Scientist: How does a binder grip a site where greasy side chains and open strand edges lie among charged loops? That is the problem with signal peptidase I.

The target sequence is: MSARTAPTRDSPWRRAWRTWILGALLPVWGLTTFGGTLARVDGDSMNETLRSGDVLLLLKYPRWLRAWGLSGVYPRRGDLVVFKGPQDSDYSYETLWGVRHRPYNIKRVLALAGDTVAVRDGRVEVNGRALLERYASEGFVSDQAAIRVPPGHLWVMGDNRRLGESLDSRAYGPVALRDVAGPADLRLWPRPGLIPR

The starting nanobody is: ELQLVESGGGLVQAGGSLTVSCAASGSIFERVAMGWSRQAPGKERELVAEIFSKIGIHYADTVKGRFTISRDNAKNTLYLQMNSLKPEDTAMYYCAASQYKRGGLGERLYWGQGTQVTVSG

The predicted pose of the binder on its target:
């Protein structure tokens, strides 16, 4: 076999190494590290915006924003967030094989640090004004005294407002921003598209 | 999977008292948010009482001062003590619990089968 082919393409293993590393492994690593991940909705707390069985693409763009010094852009009021439950709440833990862990959840951000949140007459109020919540199901929402969202925290609620369908900040309080894994903007299954805000 | 079984319902005279209970099995009881709801004939299901470990206890205005919700973690049981019962309290009483689901995003709501409370008189 002519050495001319091997020198221009290097050794067969070096050509394969460059192809797989540069063409596949590095791009896959980059996408999984900075791009996105897949997650499945399991539960009805975000009905009817998300239904159980929906497959989401979770984009990691908050990591990009932090890297570029734009960390103040996300999250905004009305965004959907994936997060670990609060460390100081018994409702935020699940036990498997004797080991406690914090499952991921998905809810809508209704209020940011410094906001005051209350529920009056079945309606959520932020900073003394009732929210217009087109995404929320009709349902029973218990009144709740005003609470100020602490620094570095979010107030989250599920879109399913039917009785008991969402375990959210009404039960476990504000969610720390450090526990937010990322946004939920894209549904891939059963109908691909942007998730309504 | 969490299972909820209500008991203790029955017929009682107006002004009387009754305790209904809800036995929970299949999960770690102290890590669920729990409550009682009721559905009268021809009406939608309504909240009666909720118990949250961090926020405390909430009652519907129609039962405040008459009903007391409590739970016993050692017995894995939720209670509703109903005093000064009125005929409008006649309904099917349901226990509900909400628990995080492992392996996905979200949580699951569990309902019991209900126990009938009838207030005559």
């Amino acid at each position: 076999m002519s050495a001319r082919t091997a020198p221009t393409r290097d050794s067969p293993w070096r050509r394969a190494w460059r192809t797989w590393i540069l063409g596949a492994l590095l791009p896959v690593w980059g996408l999984t590290t900075f791009g996105g991940t897949l997650a499945r909705v399991d539960g009805d707390s975000m009905n009817e915006t998300l239904r159980s069985g929906d497959v989401l693409l979770l984009l990691k763009y908050p990591r990009w924003l932090r890297a570029w010094g734009l960390s103040g852009v996300y999250p905004r009021r009305g965004d959907l967030v994936v997060f670990k439950g609060p460390q100081d709440s018994d409702y935020s833990y699940e036990t498997l094989w004797g080991v406690r862990h914090r499952p991921y959840n998905i809810k809508r951000v209704l209020a940011l640090a410094g906001d005051t949140v209350a529920v009056r007459d079945g309606r959520v109020e932020v900073n003394g004004r009732a929210l217009l919540e087109r995404y929320a199901s009709e349902g029973f929402v218990s009144d709740q005294a005003a609470i100020r969202v602490p620094p570095g925290h979010l107030w989250v609620m599920g879109d399913n407002r039917r009785l008991g369908e969402s375990l959210d900040s009404r039960a476990y309080g504000p969610v720390a921003l450090r526990d937010v894994a990322g946004p939920a903007d894209l549904r891939l299954w059963p109908r691909p598209g942007l998730i309504p805000r | 999977e969490l299972q909820l079984v209500e008991s203790g319902g029955g017929l009682v005279q107006a002004g009387g008292s009754l305790t209904v209970s809800c036995a929970a099995s299949g999960s770690i009881f102290e890590r669920v948010a729990m409550g009682w709801s009721r559905q009268a004939p021809g009406k939608e299901r309504e909240l009666v009482a909720e118990i949250f470990s961090k926020i405390g206890i909430h009652y519907a205005d129609t039962v405040k001062g008459r009903f007391t919700i409590s739970r016993d973690n050692a017995k894995n049981t939720l209670y509703l003590q109903m005093n000064s019962l009125k005929p409008e309290d006649t309904a099917m009483y349901y226990c509900a619990a909400s628990q995080y689901k492992r392996g996905g995003l979200g949580e699951r709501l569990y309902w019991g089968q209900g126990t009938q409370v009838t207030v005559s008189g």

Colleague: It has to cover nonpolar surface while finding partners for the polar groups it takes out of water. Every structure and binding outcome here is computed, and none is measured. Numbering runs sequentially along each chain, without an antibody scheme. At the start, CDR3 makes most of the contacts, helped by CDR1, CDR2 and the framework. Each mutant is built on the best design so far, the reference, and compared with it.

Scientist: Choose one label for R31I: beneficial, detrimental, or neutral.

Colleague: Beneficial, by prediction. Arg31 in CDR1 only grazes target Asp90 and Tyr91, and Ile31 has no lasting partner, so its own contacts do not explain the gain. Elsewhere, binder Tyr100 picks up target Pro86, while binder Arg102 leaves target Leu96. This mutant becomes the reference.

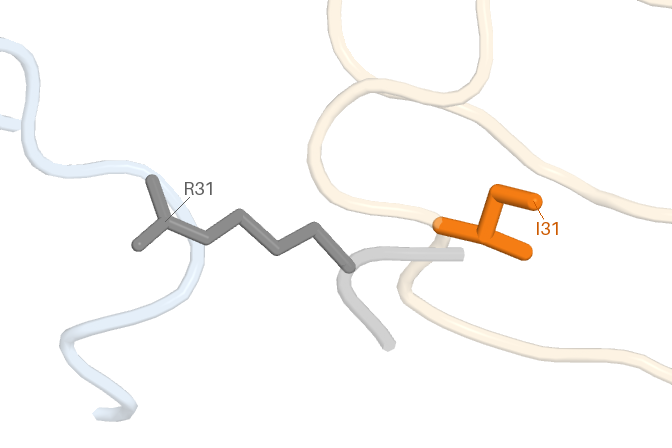
R31I is shown with the old side chain gray and the new one orange; target residues, otherwise blue, are too distant to be drawn. Each close-up shows one of several predicted models, with close polar atoms joined by dashes; the text goes by what most predictions agree on, which may be fewer bonds.

Scientist: Verdict on G56K?

Colleague: Predicted to be beneficial. Gly56 in CDR2 has no stable contact, whereas Lys56 hydrogen-bonds to the backbone of target Ala171. Its long side chain probably brings a donor within reach of that helical segment, outweighing the contact that binder Phe52 loses with the same alanine. Lys56 is carried forward.

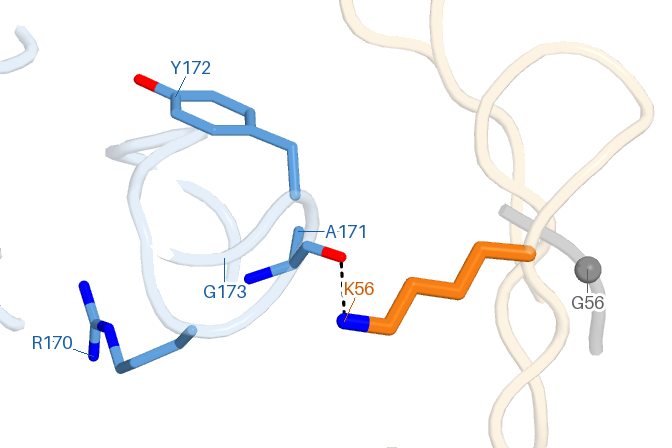
G56K is shown with target Arg170, Ala171 and Tyr172.

Scientist: Is F52Y/G104T/L109K expected to keep, gain or lose binding?

Colleague: It is expected to keep it. Binder Tyr52 lies against target Pro86, Leu167 and Tyr172, just as phenylalanine does. Thr104 rests on target Arg40 and Asp42, which glycine only brushes. Lys109 hydrogen-bonds to the backbone of target Gly164 but gives up leucine's contact with Glu165. The trades seem to balance, and the reference stays.

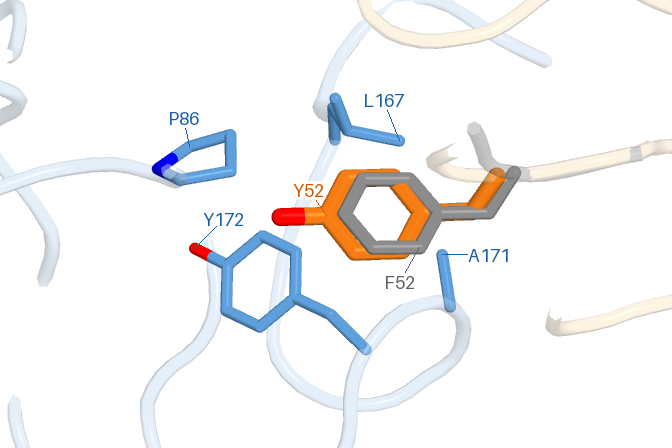
F52Y is shown with target Pro86, Leu167 and Tyr172.

Scientist: Does S53E/K101R/L109G make this a weaker binder?

Colleague: Yes, a far weaker one in the prediction, with no reliable docked arrangement. In the reference, Ser53 has no regular partner, Lys101 touches target Asp42, and Leu109 covers target Gly164 and Glu165. Glycine would remove that cover, and Glu53 might be repelled by target Asp88, but no single substitution can be blamed.

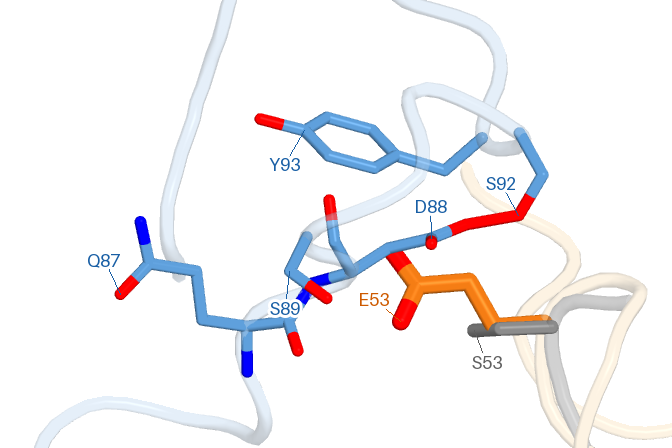
S53E is overlaid on the reference pose near target Gln87, Asp88 and Ser89.

Scientist: Does E30G/R102P/L105I cost us anything?

Colleague: No cost; modelled binding holds. Position 30 stays marginal, and Pro102 meets target Tyr93 where arginine meets Leu96. Binder Leu105 sits in a hydrophobic pocket of target Ala39, Val82, Tyr104 and Ile106, its backbone hydrogen-bonded to those of Arg40 and Asp42. Isoleucine preserves all of that and adds target Val41. With no net gain, none of the three is retained.

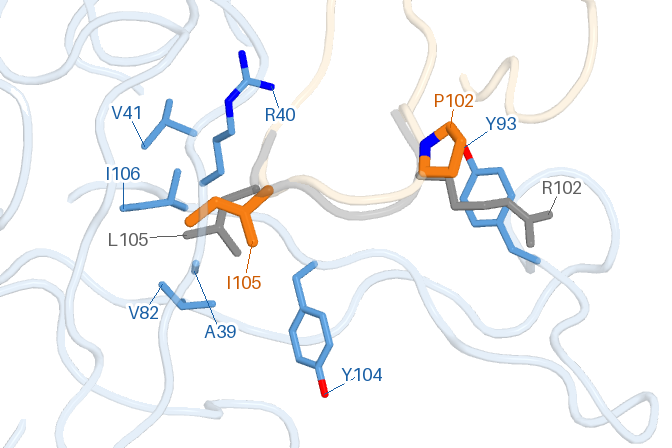
L105I and R102P are shown with target Ala39, Val41, Val82, Tyr93 and Ile106.

Scientist: State how Y100F/L105E/G106D alters the interaction.

Colleague: The predicted interaction is greatly diminished, and the binder cannot be placed with confidence. In the reference, Tyr100 lies against target Pro86 and Pro103, Leu105 fills the pocket, and Gly106 pairs its backbone with that of target Tyr104. Burying a carboxylate at 105 is probably costly, and Asp106 may crowd the pairing. Losing the tyrosine hydroxyl looks milder, though its effect is not isolated.

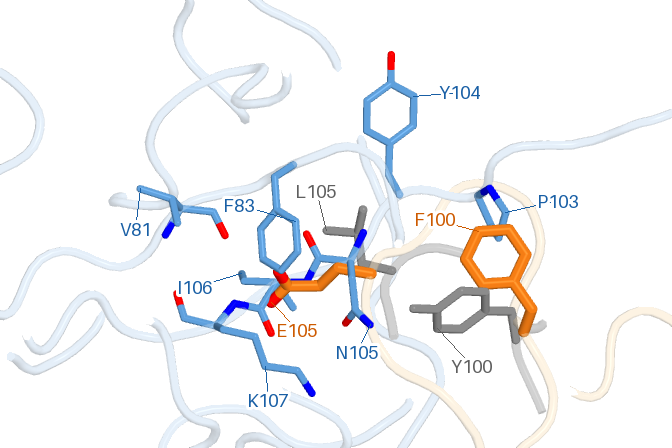
L105E and Y100F are overlaid on the reference pose near target Pro103, Tyr104 and Ile106.

Scientist: Which label fits G106K: beneficial, detrimental, or neutral?

Colleague: Strongly detrimental, as computed. This substitution alone leaves no trustworthy complex. Glycine takes little room and adopts backbone angles that other residues resist, and either property could be what lets it bond to target Tyr104.

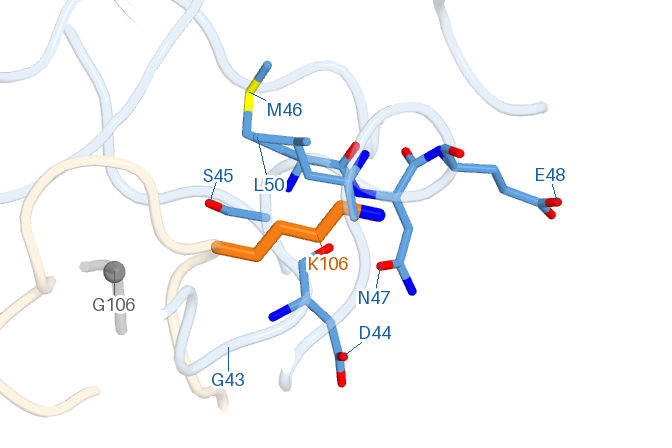
G106K is overlaid on the reference pose near target Gly43, Asp44 and Ser45.

Scientist: And the verdict on F29N/G103R/E107V?

Colleague: Detrimental by a wide predicted margin, with no dependable pose. Binder Phe29 and Gly103 lack steady contacts in the reference. Binder Glu107, however, forms a salt bridge with target Lys107 and hydrogen-bonds to target Asn105 and the Leu167 backbone. Valine can make none of those bonds, so it is the likeliest cause, although the other substitutions may contribute.

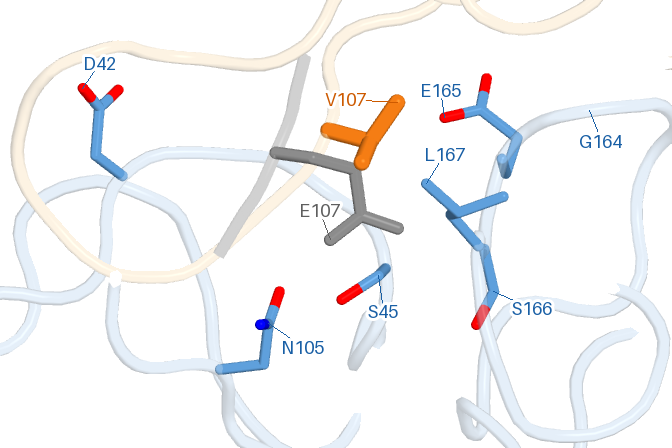
E107V is shown with target Ser45, Asn105 and Leu167.

Scientist: Should we expect S53T/K101H/L109Q to keep, gain or lose binding?

Colleague: The prediction is that it keeps it. Thr53 reaches target Asp88, which serine does not, while binder His101 only skims target Asp42, lysine's partner. Gln109 covers target Gly164 and Glu165 as leucine does, suggesting that this spot accepts a polar chain of similar size. The reference is unchanged.

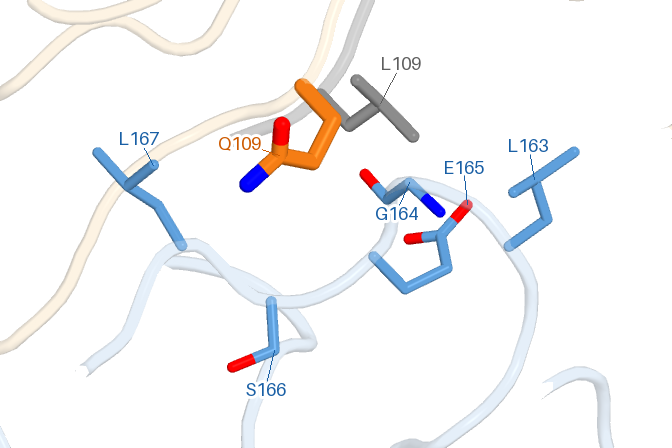
L109Q is shown with target Leu163, Gly164 and Glu165.

Scientist: I wonder whether L105W gives a weaker binder.

Colleague: Yes, it is predicted to be much weaker, and no convincing complex forms. Leucine fits among target Ala39, Val82, Tyr104 and Ile106, as does isoleucine. Tryptophan is also hydrophobic, but its indole is probably too large to enter without pulling apart the neighboring backbone bonds.

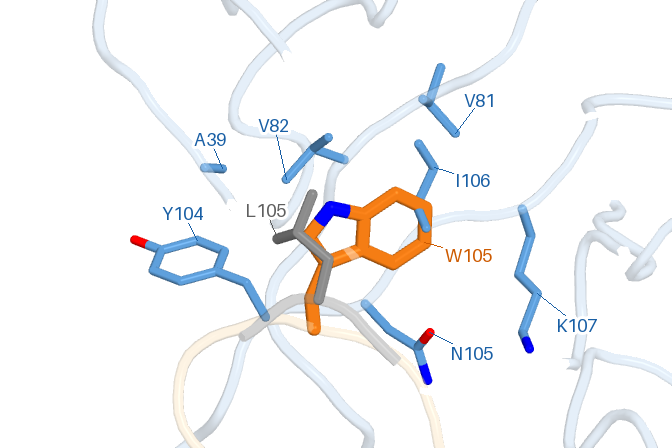
L105W is overlaid on the reference pose near target Ala39, Val82, Tyr104 and Ile106.

Scientist: Is there any binding cost to E30G/S98H/L105I?

Colleague: No, it gains predicted binding. Ser98 only brushes target Gly164 and Leu167, whereas His98 hydrogen-bonds to the backbone of the first and leans on the second. Ile105 again adds target Val41, and Gly30 remains peripheral. Some contacts lapse, including binder Arg108 with target Ser52. Closer CDR3 packing may help, but the credit belongs to the set, which becomes the reference.

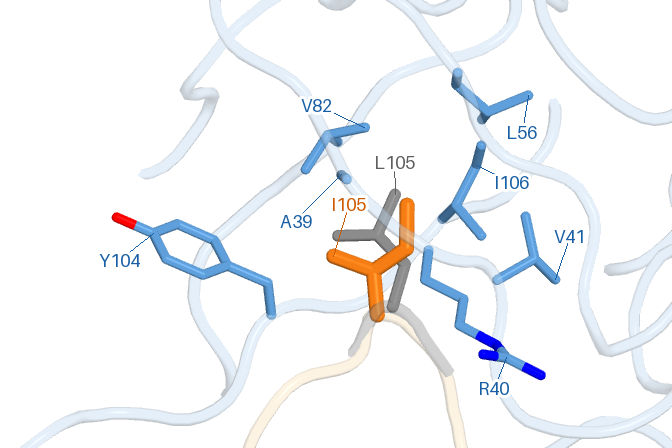
L105I is shown with target Ala39, Val41, Val82 and Ile106.

Scientist: How does I55Q/H98S/I105L alter the interaction?

Colleague: It leaves the computed interaction about as strong. Neither residue at 55 holds a target contact. Ser98 loses the bond to target Gly164 but still meets Leu167, and Leu105 lets go of target Val41. In possible compensation, binder Lys101 regains target Asp42 and binder Arg108 regains target Ser52. The reference stands.

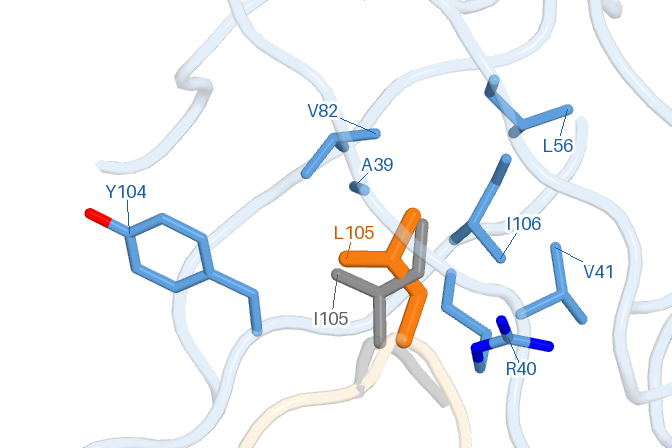
I105L is shown with target Ala39, Val41, Leu56 and Val82.

Scientist: Pick a label for L109W: beneficial, detrimental, or neutral.

Colleague: Detrimental, and heavily so in the prediction. Trp109 gains a hydrogen bond to the backbone of target Gly164 but loses leucine's contact with Glu165. CDR1 also loosens, with Phe29 leaving target Ser92, and Val32 leaving target Ser89 and Leu167. Since lysine and glutamine are tolerated at 109 in combinations, the bulky ring may be shifting the whole binder.

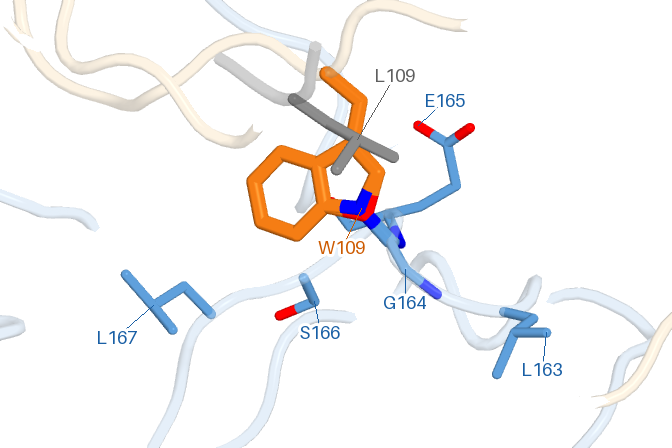
L109W is shown with target Gly164, Glu165 and Leu167.

Scientist: Verdict on I105L alone?

Colleague: Neutral, as modelled. Leucine trades packing against target Val41 for Arg40, keeping the other pocket contacts and the backbone bonds. The pocket apparently accepts either isomer, so isoleucine alone is unlikely to explain the earlier gain. Ile105 stays in the reference.

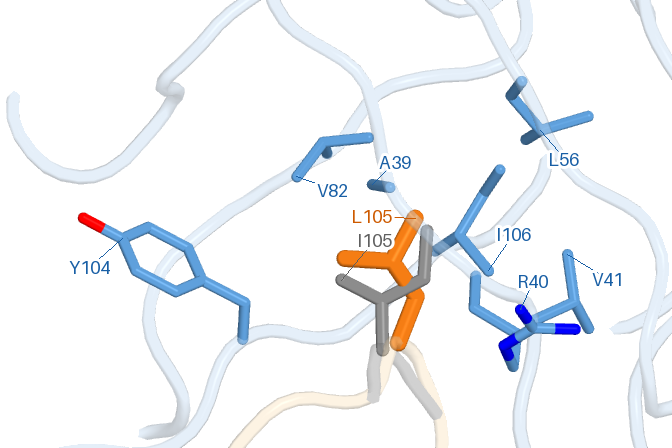
I105L is shown with target Arg40, Val41, Tyr104 and Ile106.

Scientist: Would G30E/I55Q/H98S be expected to keep, gain or lose binding?

Colleague: It is expected to gain. Gly30 hardly reaches target Ser92, but Glu30 pairs with it backbone to backbone and rests against Tyr93. Position 55 still has no steady partner. Ser98 gives up the bond to target Gly164, while binder Lys101, Arg108 and Trp111 recover target Asp42, Ser52 and Leu163, respectively. Glu30 is only marginal in an earlier reference, so its contribution probably depends on its surroundings. All three substitutions are carried forward.

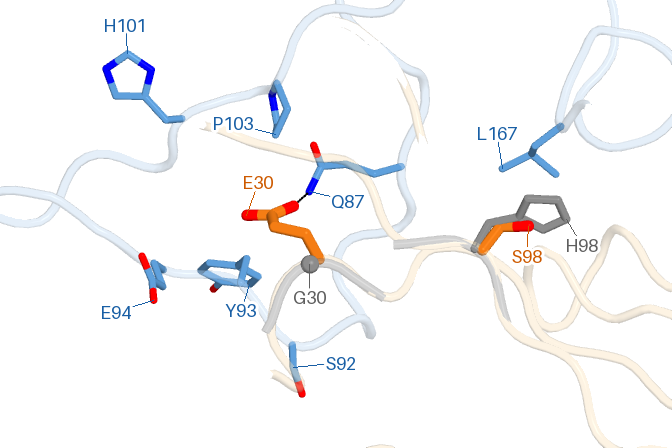
G30E and H98S are shown with target Ser92, Tyr93 and Leu167.

Scientist: Might you tell me whether G106Q weakens the binder?

Colleague: Yes, predicted binding is far weaker, and no credible pose remains. Gly106 pairs with the backbone of target Tyr104 in the reference. Neutral glutamine fares as badly as lysine, which points to space or backbone shape rather than charge.

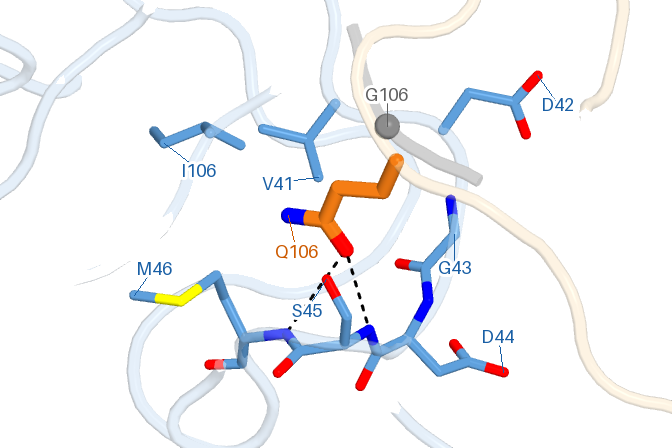
G106Q is shown with target Val41, Asp42, Gly43 and Ser45.

Scientist: Which design ranks highest overall?

Colleague: The reference that comes from G30E/I55Q/H98S. Its net difference from the start is R31I/I55Q/G56K/L105I, and it is predicted to bind far better, with a confidently modelled interface.

Its sequence is: ELQLVESGGGLVQAGGSLTVSCAASGSIFEIVAMGWSRQAPGKERELVAEIFSKQKIHYADTVKGRFTISRDNAKNTLYLQMNSLKPEDTAMYYCAASQYKRGGIGERLYWGQGTQVTVSG

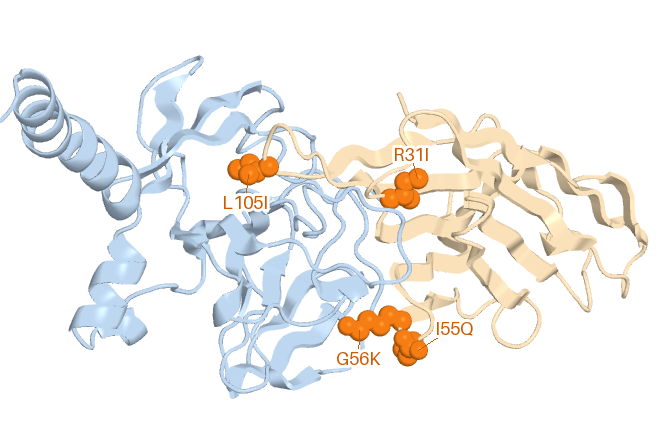
The final complex is shown with the target pale blue, the binder pale orange, and side chains that differ from the start as orange spheres.

Scientist: So what does this target want from a binder?

Colleague: The predictions favor a CDR3 that pairs its backbone with the target's and centers on three consecutive residues. Leucine or isoleucine at 105 fills the hydrophobic pocket, glycine at 106 bonds to target Tyr104, and glutamate at 107 meets target Lys107 and Asn105, though that glutamate is never changed alone. At 109, they favor a medium-sized or flexible chain, such as leucine, glutamine or lysine, against target Gly164.

Around that core, they favor lysine at 56, reaching the backbone of target Ala171 or Tyr172, and isoleucine over arginine at 31, for reasons the contacts leave open. Either phenylalanine or tyrosine suits 52, and positions 30, 98, 101 and 102 allow some variety. The predictions argue against tryptophan at 105 or 109 and against replacing Gly106. Less certainly, since the evidence comes from combined substitutions, they also disfavor a negative charge at 105, glycine at 109 and loss of the carboxylate at 107.